# Fitting a nanobody to replication factor A protein 3

## The starting design

The starting design is a nanobody of 117 residues, modelled against a helical stretch near the C-terminus of replication factor A protein 3 from Lipomycetaceae. All structures and changes in binding described here come from computation, not from experiment.

Target sequence: MNADGICPRVNAQYLKPYTESVVRLIGRVTQVNGDTAILDAAGSVTVHSTRDLVFTEGQIFEITGRVNADLSVKALDGINHGSDGNMDNVNKMVELVQRHKAFYYNI

Starting nanobody sequence: QVQLQESGGGLVQPGGSLRLSCAASGSIFIPNLAGWYRQAPGKQRELVAAIKSDGSIKYADSVKGRFTISRDNAKNTVYLQMNSLKPEDTAVYYCTALYLRLLGDYWGQGTQVTVSS

Predicted structure:
Amino acid sequence: MNADGICPRVNAQYLKPYTESVVRLIGRVTQVNGDTAILDAAGSVTVHSTRDLVFTEGQIFEITGRVNADLSVKALDGINHGSDGNMDNVNKMVELVQRHKAFYYNI
Amino acid sequence: QVQLQESGGGLVQPGGSLRLSCAASGSIFIPNLAGWYRQAPGKQRELVAAIKSDGSIKYADSVKGRFTISRDNAKNTVYLQMNSLKPEDTAVYYCTALYLRLLGDYWGQGTQVTVSS
């Protein structure tokens, strides 16, 4: 989280600067392997459950989690948004906010 | 569709003042973020000042205490009052506005500010 308590909004393209930070990631589940899922968020992101999150293939999850050094995300919380979301719009929003990160996240 | 028009740039002596304006047209929405970046020759564009829809404001350290950002939502206009100008403030100043509702950010054409004897 940044100084304002706002978790940076990321996708696969913006994880590296936020290692060891808590971020907000929205992606569509493409694979479930036990306590681990692969989410598509402008690229593949591995997400590890730290709670009884039940990942369902095809569903869009919003994850609050910590970015590990290997760029996987350890989930602290998650919200299932169903299957009907528009990931292109989500990824565009992430791009726009990250283009203005000097204002949003480094206050 | 959304268009931003800067005005108020020019040549000024060190210690002088300028007031920049940025008028937005083509949208009925309040932007999530509006503000000013600047770019001097050979340098990267840098944030100068910005204001979010919730009223929170950020200034670059180099302008804090000298520059004041404000906005008039009824006129869709953002202002930058620049006082105690220094030669280091010489740059093209770009207005920007981010509309998440429109999935876009928009930029003005830039206005030259030159601080010189």

Residues are numbered sequentially along each chain, without an antibody numbering scheme. The nanobody uses its framework as well as its binding loops, CDR1 to CDR3. Its L33, L47, A50, K52 and K58 gather around the target's F103, with L33 and K52 also reaching Y104. The target's H100 accepts or donates hydrogen bonds with nanobody Y37 and D105 and rests against W107. Further along, CDR3 lies across the target's N89, L96, V97 and R99.

Each variant is built from the best design so far, called the parent, and is compared with it. Replacements are always in the nanobody.

## The loops along the helical surface

The first variant is K58L+L103I. In the parent, K58 of CDR2 packs against the target's A102 and F103 and hydrogen-bonds to the A102 backbone, while L103 of CDR3 rests on the target's N89. The pair is predicted to be severely damaging, and the model cannot place the variant with confidence. Leucine lacks lysine's hydrogen-bonding amino group, and isoleucine branches closer to the backbone than leucine does. Either difference could be responsible.

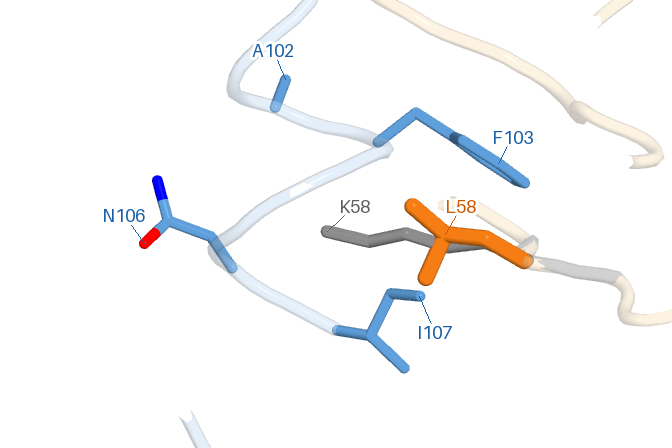
K58L, laid onto the parent's pose near target A102, F103, N106 and I107, with the old side chain in gray, the new one in orange and target residues in blue. Dashes in these pictures mark polar contacts in a single prediction; a bond that most other predictions lack is treated as absent in the text.

T96Y changes a CDR3 threonine that only grazes the target's H100. This replacement is expected to hurt badly, leaving no reliable model of the complex. Several nanobody residues already surround that histidine, so there may be too little room for a tyrosine ring.

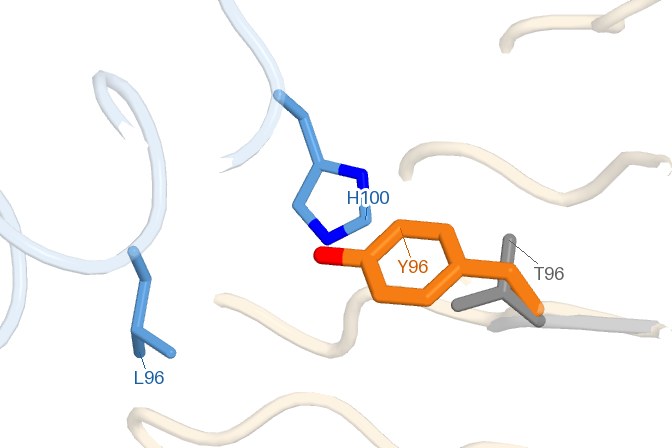
T96Y, laid onto the parent's pose beside target L96 and H100.

In CDR1, L33F replaces a leucine that lies against the target's H100, F103 and Y104. The change is computed to be unfavorable. Phenylalanine touches the same residues, so the contacts do not explain the loss. Its rigid ring may simply fit less comfortably among the target's own rings.

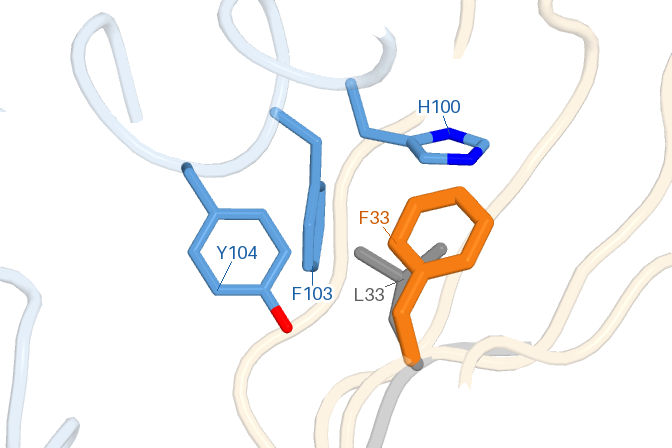
L33F with target H100, F103 and Y104.

L103N changes, on its own, the CDR3 leucine that meets the target's N89. It is predicted to diminish binding sharply, and the position of the nanobody becomes uncertain. Asparagine is close to leucine in size but polar, which suggests that this site needs a nonpolar surface even though its partner is itself an asparagine.

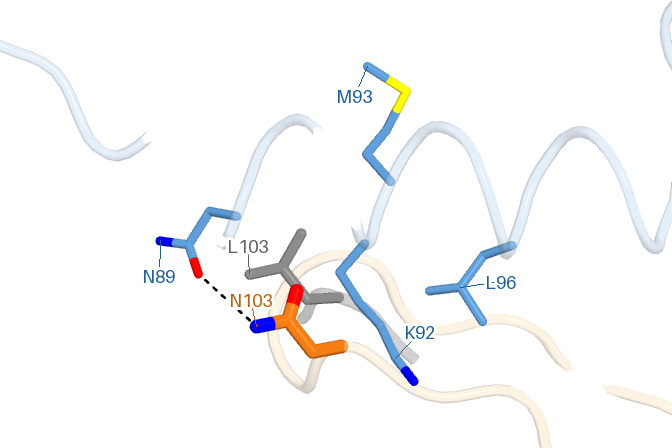
L103N near target N89, K92, M93 and L96.

L100V shortens the CDR3 side chain that packs against the target's V97. The variant is expected to reduce affinity and yields no dependable binding geometry. Valine keeps the hydrophobic character but probably lacks the reach to cover this part of the helix.

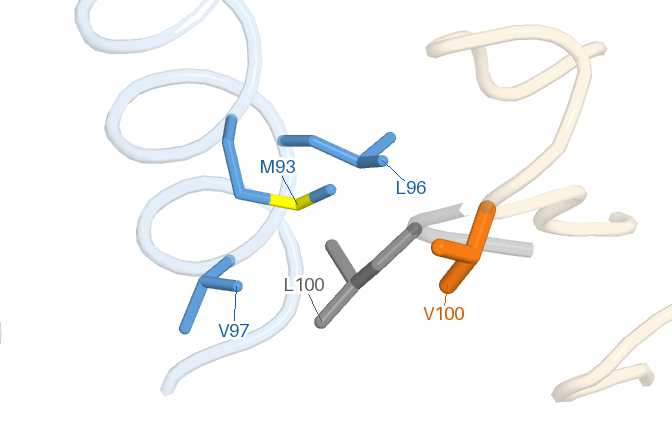
L100V near target M93, L96 and V97.

With L103S, the leucine resting on the target's N89 becomes a small polar residue. The result is computed to be strongly unfavorable, again without a trustworthy pose. Serine and asparagine differ in size, but both give up leucine's hydrocarbon end, and that shared loss is the likely cause. The starting design remains the parent.

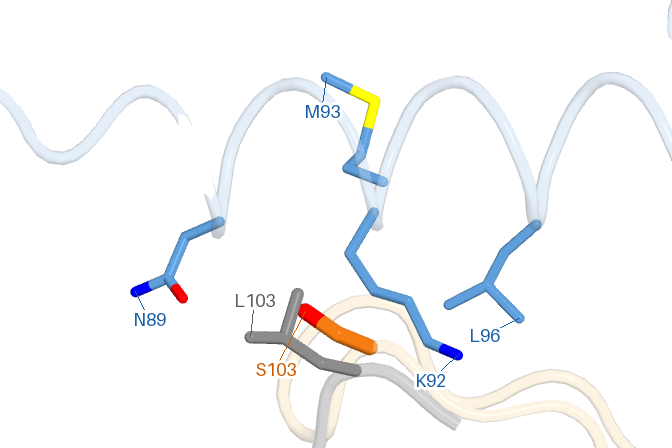
L103S, laid onto the parent's pose near target N89, K92, M93 and L96.

## CDR3 and the flanking contacts

G104E adds a side chain to a CDR3 glycine that barely reaches the target's L96. This replacement is predicted to boost binding, and the variant becomes the parent. The glutamate brushes the target's K92 and L96 but forms no salt bridge, so direct contacts explain little. Glycine allows unusual backbone freedom, and replacing it may steady the loop.

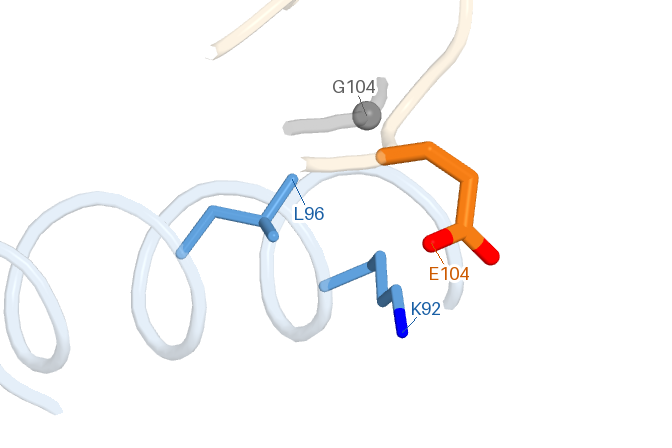
G104E with target K92 and L96.

K58F+L98F introduces aromatic rings in both CDR2 and CDR3. In the current parent, K58 packs on the target's F103 and hydrogen-bonds to N106, while L98 sits against the target's L96 and Y104. Together the replacements are predicted to be highly damaging, and no convincing complex emerges. Phenylalanine cannot make the lysine's hydrogen bond and may be too bulky at position 98, but this variant cannot separate those effects.

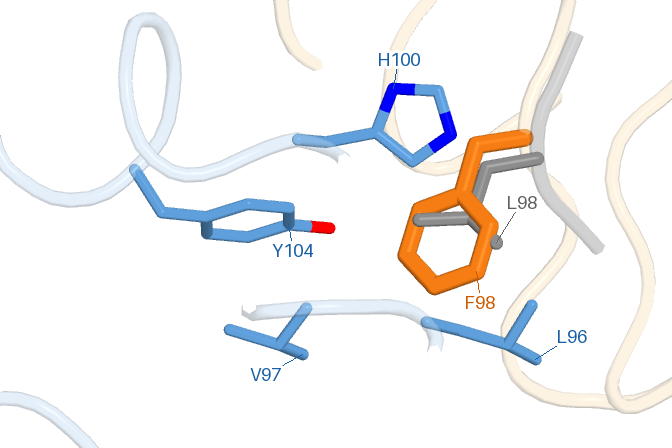
L98F near target L96, V97, H100 and Y104.

N32D+L98V pairs a change to N32 of CDR1, which only skims the target's Y104, with a smaller replacement for L98, the neighbor of target L96 and Y104. The combination is expected to enhance affinity, and both replacements are carried forward. D32 makes no lasting contact with the target, while V98 packs on the target's L96 and H100. Elsewhere in CDR3, L100 and L103 now reach the target's M93, and D105 gains packing against H100. The smaller valine may let the loop settle more closely onto the helix, although an indirect contribution from D32 cannot be excluded.

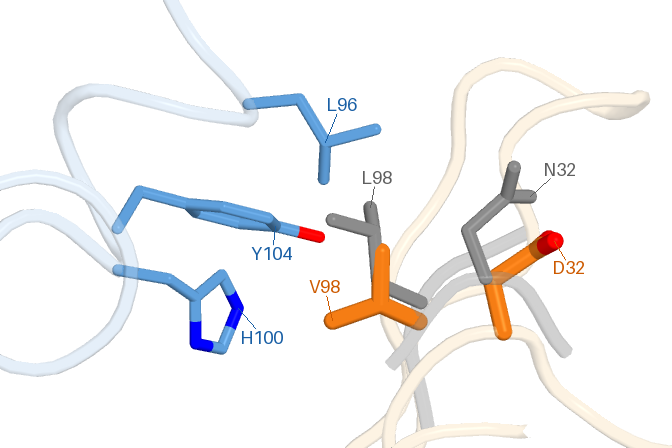
N32D+L98V with target L96, H100 and Y104.

K58Q+L103F alters opposite ends of the interface. Nanobody K58 packs on the target's F103 and hydrogen-bonds to N106 and the A102 backbone, and nanobody L103 now lies against the target's N89, K92 and M93. The pair is expected to hurt. Both new residues keep the contacts of those they replace, leaving the decline unexplained. The lost positive charge and the bulkier ring are both possible causes.

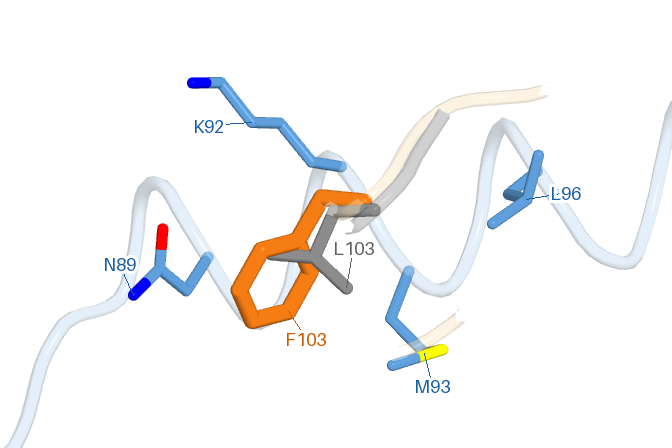
L103F with target N89, K92, M93 and L96.

## The surface around target L96, H100 and Y104

D105E lengthens an acidic CDR3 side chain by one methylene group. The parent's aspartate forms a salt bridge with the target's R99, hydrogen-bonds to H100 and packs against L96 and H100. Affinity is expected to be greatly reduced. Glutamate retains the salt bridge and hydrogen bond but no longer packs on H100. Nanobody L100 also shifts from the target's M93 toward L96, V97 and Y104, and K58 loses its bond to the target's A102 backbone. The longer side chain seems to preserve its polar partners at the cost of disturbing the fit elsewhere.

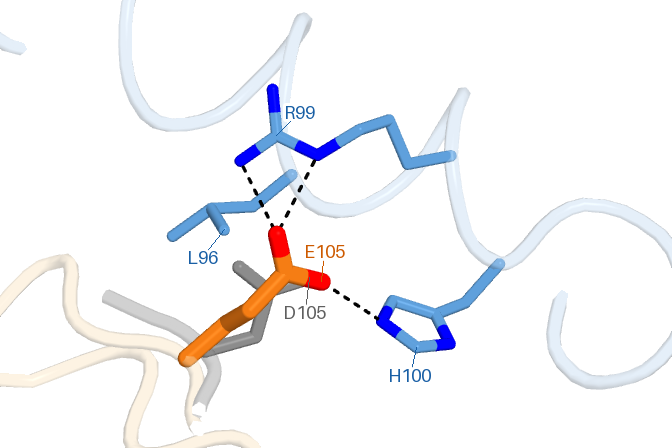
D105E with target L96, R99 and H100.

E104S revisits the CDR3 glutamate, which in this parent only lightly touches the target's L96. The replacement is predicted to be tolerated, with essentially no change in binding, and the parent keeps E104. Serine makes the same slight contact. Neither charge nor length appears important here, which supports the idea that the earlier gain comes from removing glycine.

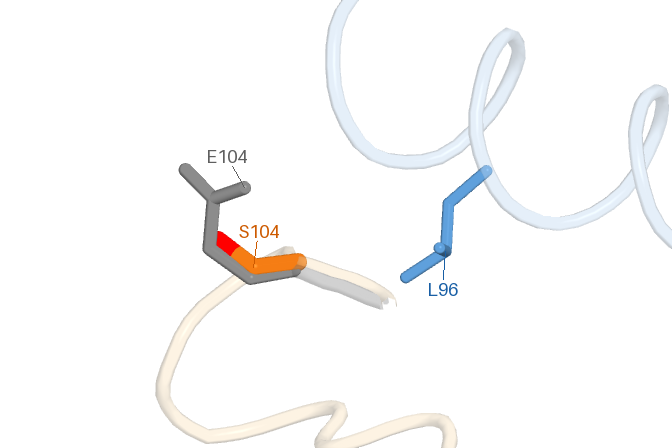
E104S beside target L96.

D105Q puts a neutral amide in place of the aspartate that engages the target's L96, R99 and H100. This is computed to be very unfavorable, and the model no longer settles on a confident arrangement. Glutamine has the extra length of glutamate and also lacks the charge needed to pair with arginine, so it probably compromises both geometry and electrostatics.

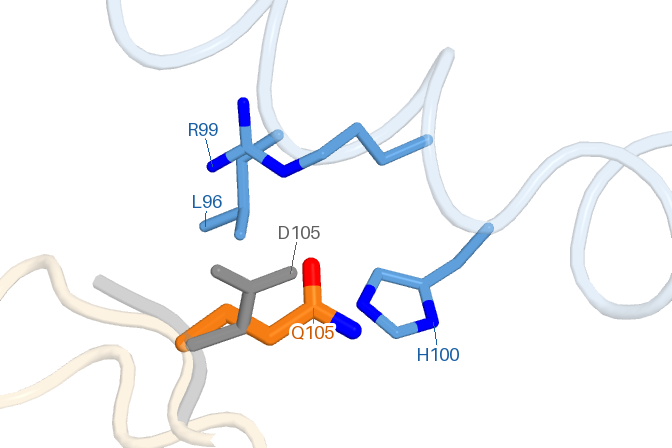
D105Q, laid onto the parent's pose near target L96, R99 and H100.

L33N makes a polar residue of the CDR1 leucine, which now packs on the target's F103 and Y104. The variant is predicted to diminish binding. Asparagine still touches F103 but trades packing on Y104 for a hydrogen bond to it. That bond apparently does not repay the lost nonpolar contact and the cost of drawing an amide out of water. Taken with L33F, this suggests a preference for a medium-sized aliphatic side chain.

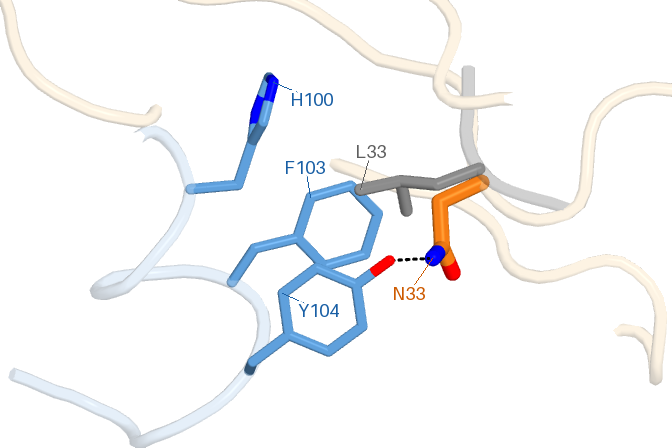
L33N with target H100, F103 and Y104.

D105V substitutes a compact hydrophobic residue for the aspartate that bridges the target's R99 and H100. The change is predicted to be damaging, though less so than D105E or D105Q. The nanobody adopts a different pose, with V105 against the target's K92 and M93. Valine can form neither the salt bridge nor the side-chain hydrogen bond, and the shift suggests that aspartate helps fix where the nanobody sits along the helix.

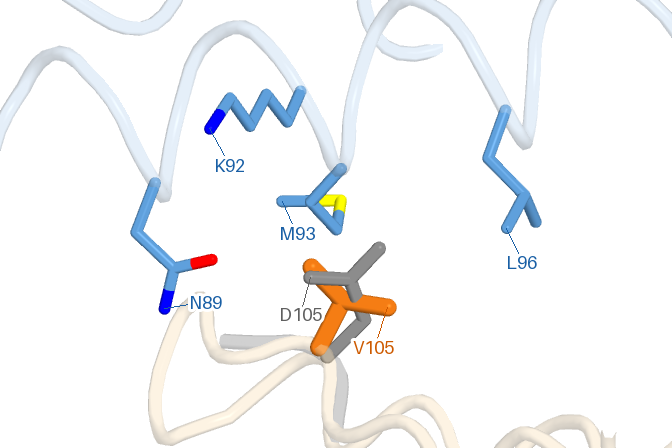
D105V near target N89, K92, M93 and L96, with the parent laid onto the variant's pose.

L100W enlarges the CDR3 residue that, in this parent, packs on the target's M93. The replacement is predicted to be advantageous and is retained. Tryptophan keeps the M93 contact, extends over the target's L96, V97 and Y104, and hydrogen-bonds to Y104. Its broad indole ring, which carries an NH donor, appears well suited to a hydrophobic patch bordered by a tyrosine. The opposite result with valine is consistent with a site that rewards reach and surface area.

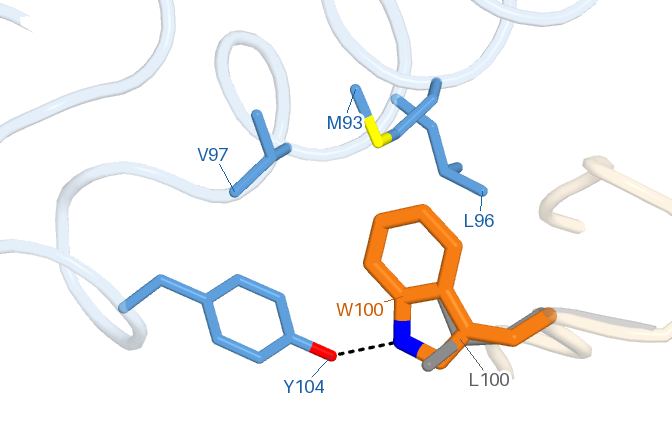
L100W with target M93, L96, V97 and Y104.

## What the target asks of a binder

The best design overall is N32D+L98V+L100W+G104E. Its interface is modelled with confidence, and it is predicted to bind far better than the starting nanobody.

Final nanobody sequence: QVQLQESGGGLVQPGGSLRLSCAASGSIFIPDLAGWYRQAPGKQRELVAAIKSDGSIKYADSVKGRFTISRDNAKNTVYLQMNSLKPEDTAVYYCTAVYWRLLEDYWGQGTQVTVSS

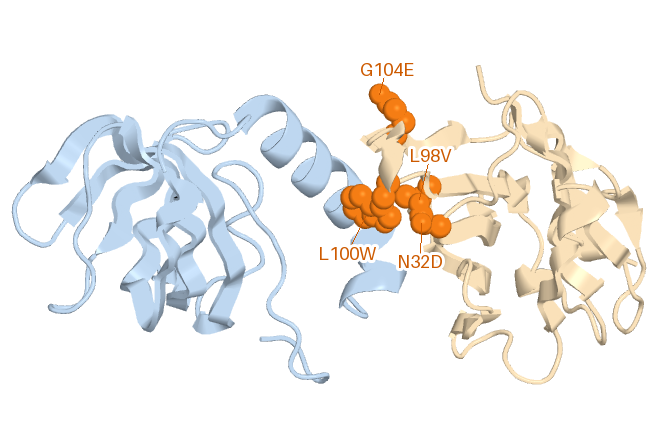
The final complex, with the target in pale blue, the nanobody in pale orange and the side chains that differ from the start as orange spheres.

The predictions favor broad hydrophobic coverage of the target's M93, L96, V97 and Y104, best supplied here by tryptophan at nanobody position 100. Beside it they favor a compact valine at 98, though this is seen only together with D32, and leucine at 103, against the target's N89, K92 and M93. At 104, glutamate is preferred to glycine, and serine serves about equally well.

At the target's R99 and H100, the predictions favor the short, negatively charged aspartate at nanobody position 105 over every alternative tried. Against the target's F103 and Y104, they favor leucine at 33. Lysine at 58 is the cautious choice for its hydrogen bonds to the target's A102 and N106, although it is never replaced alone. Nanobody Y37 and W107 flank the target's H100, and L47, A50 and K52 surround its F103, but their importance is untested.

The changes to avoid, by these predictions, are an aromatic ring at nanobody position 33 or 96, a polar residue at 33 or 103, a shorter side chain at 100, and a longer or uncharged one at 105.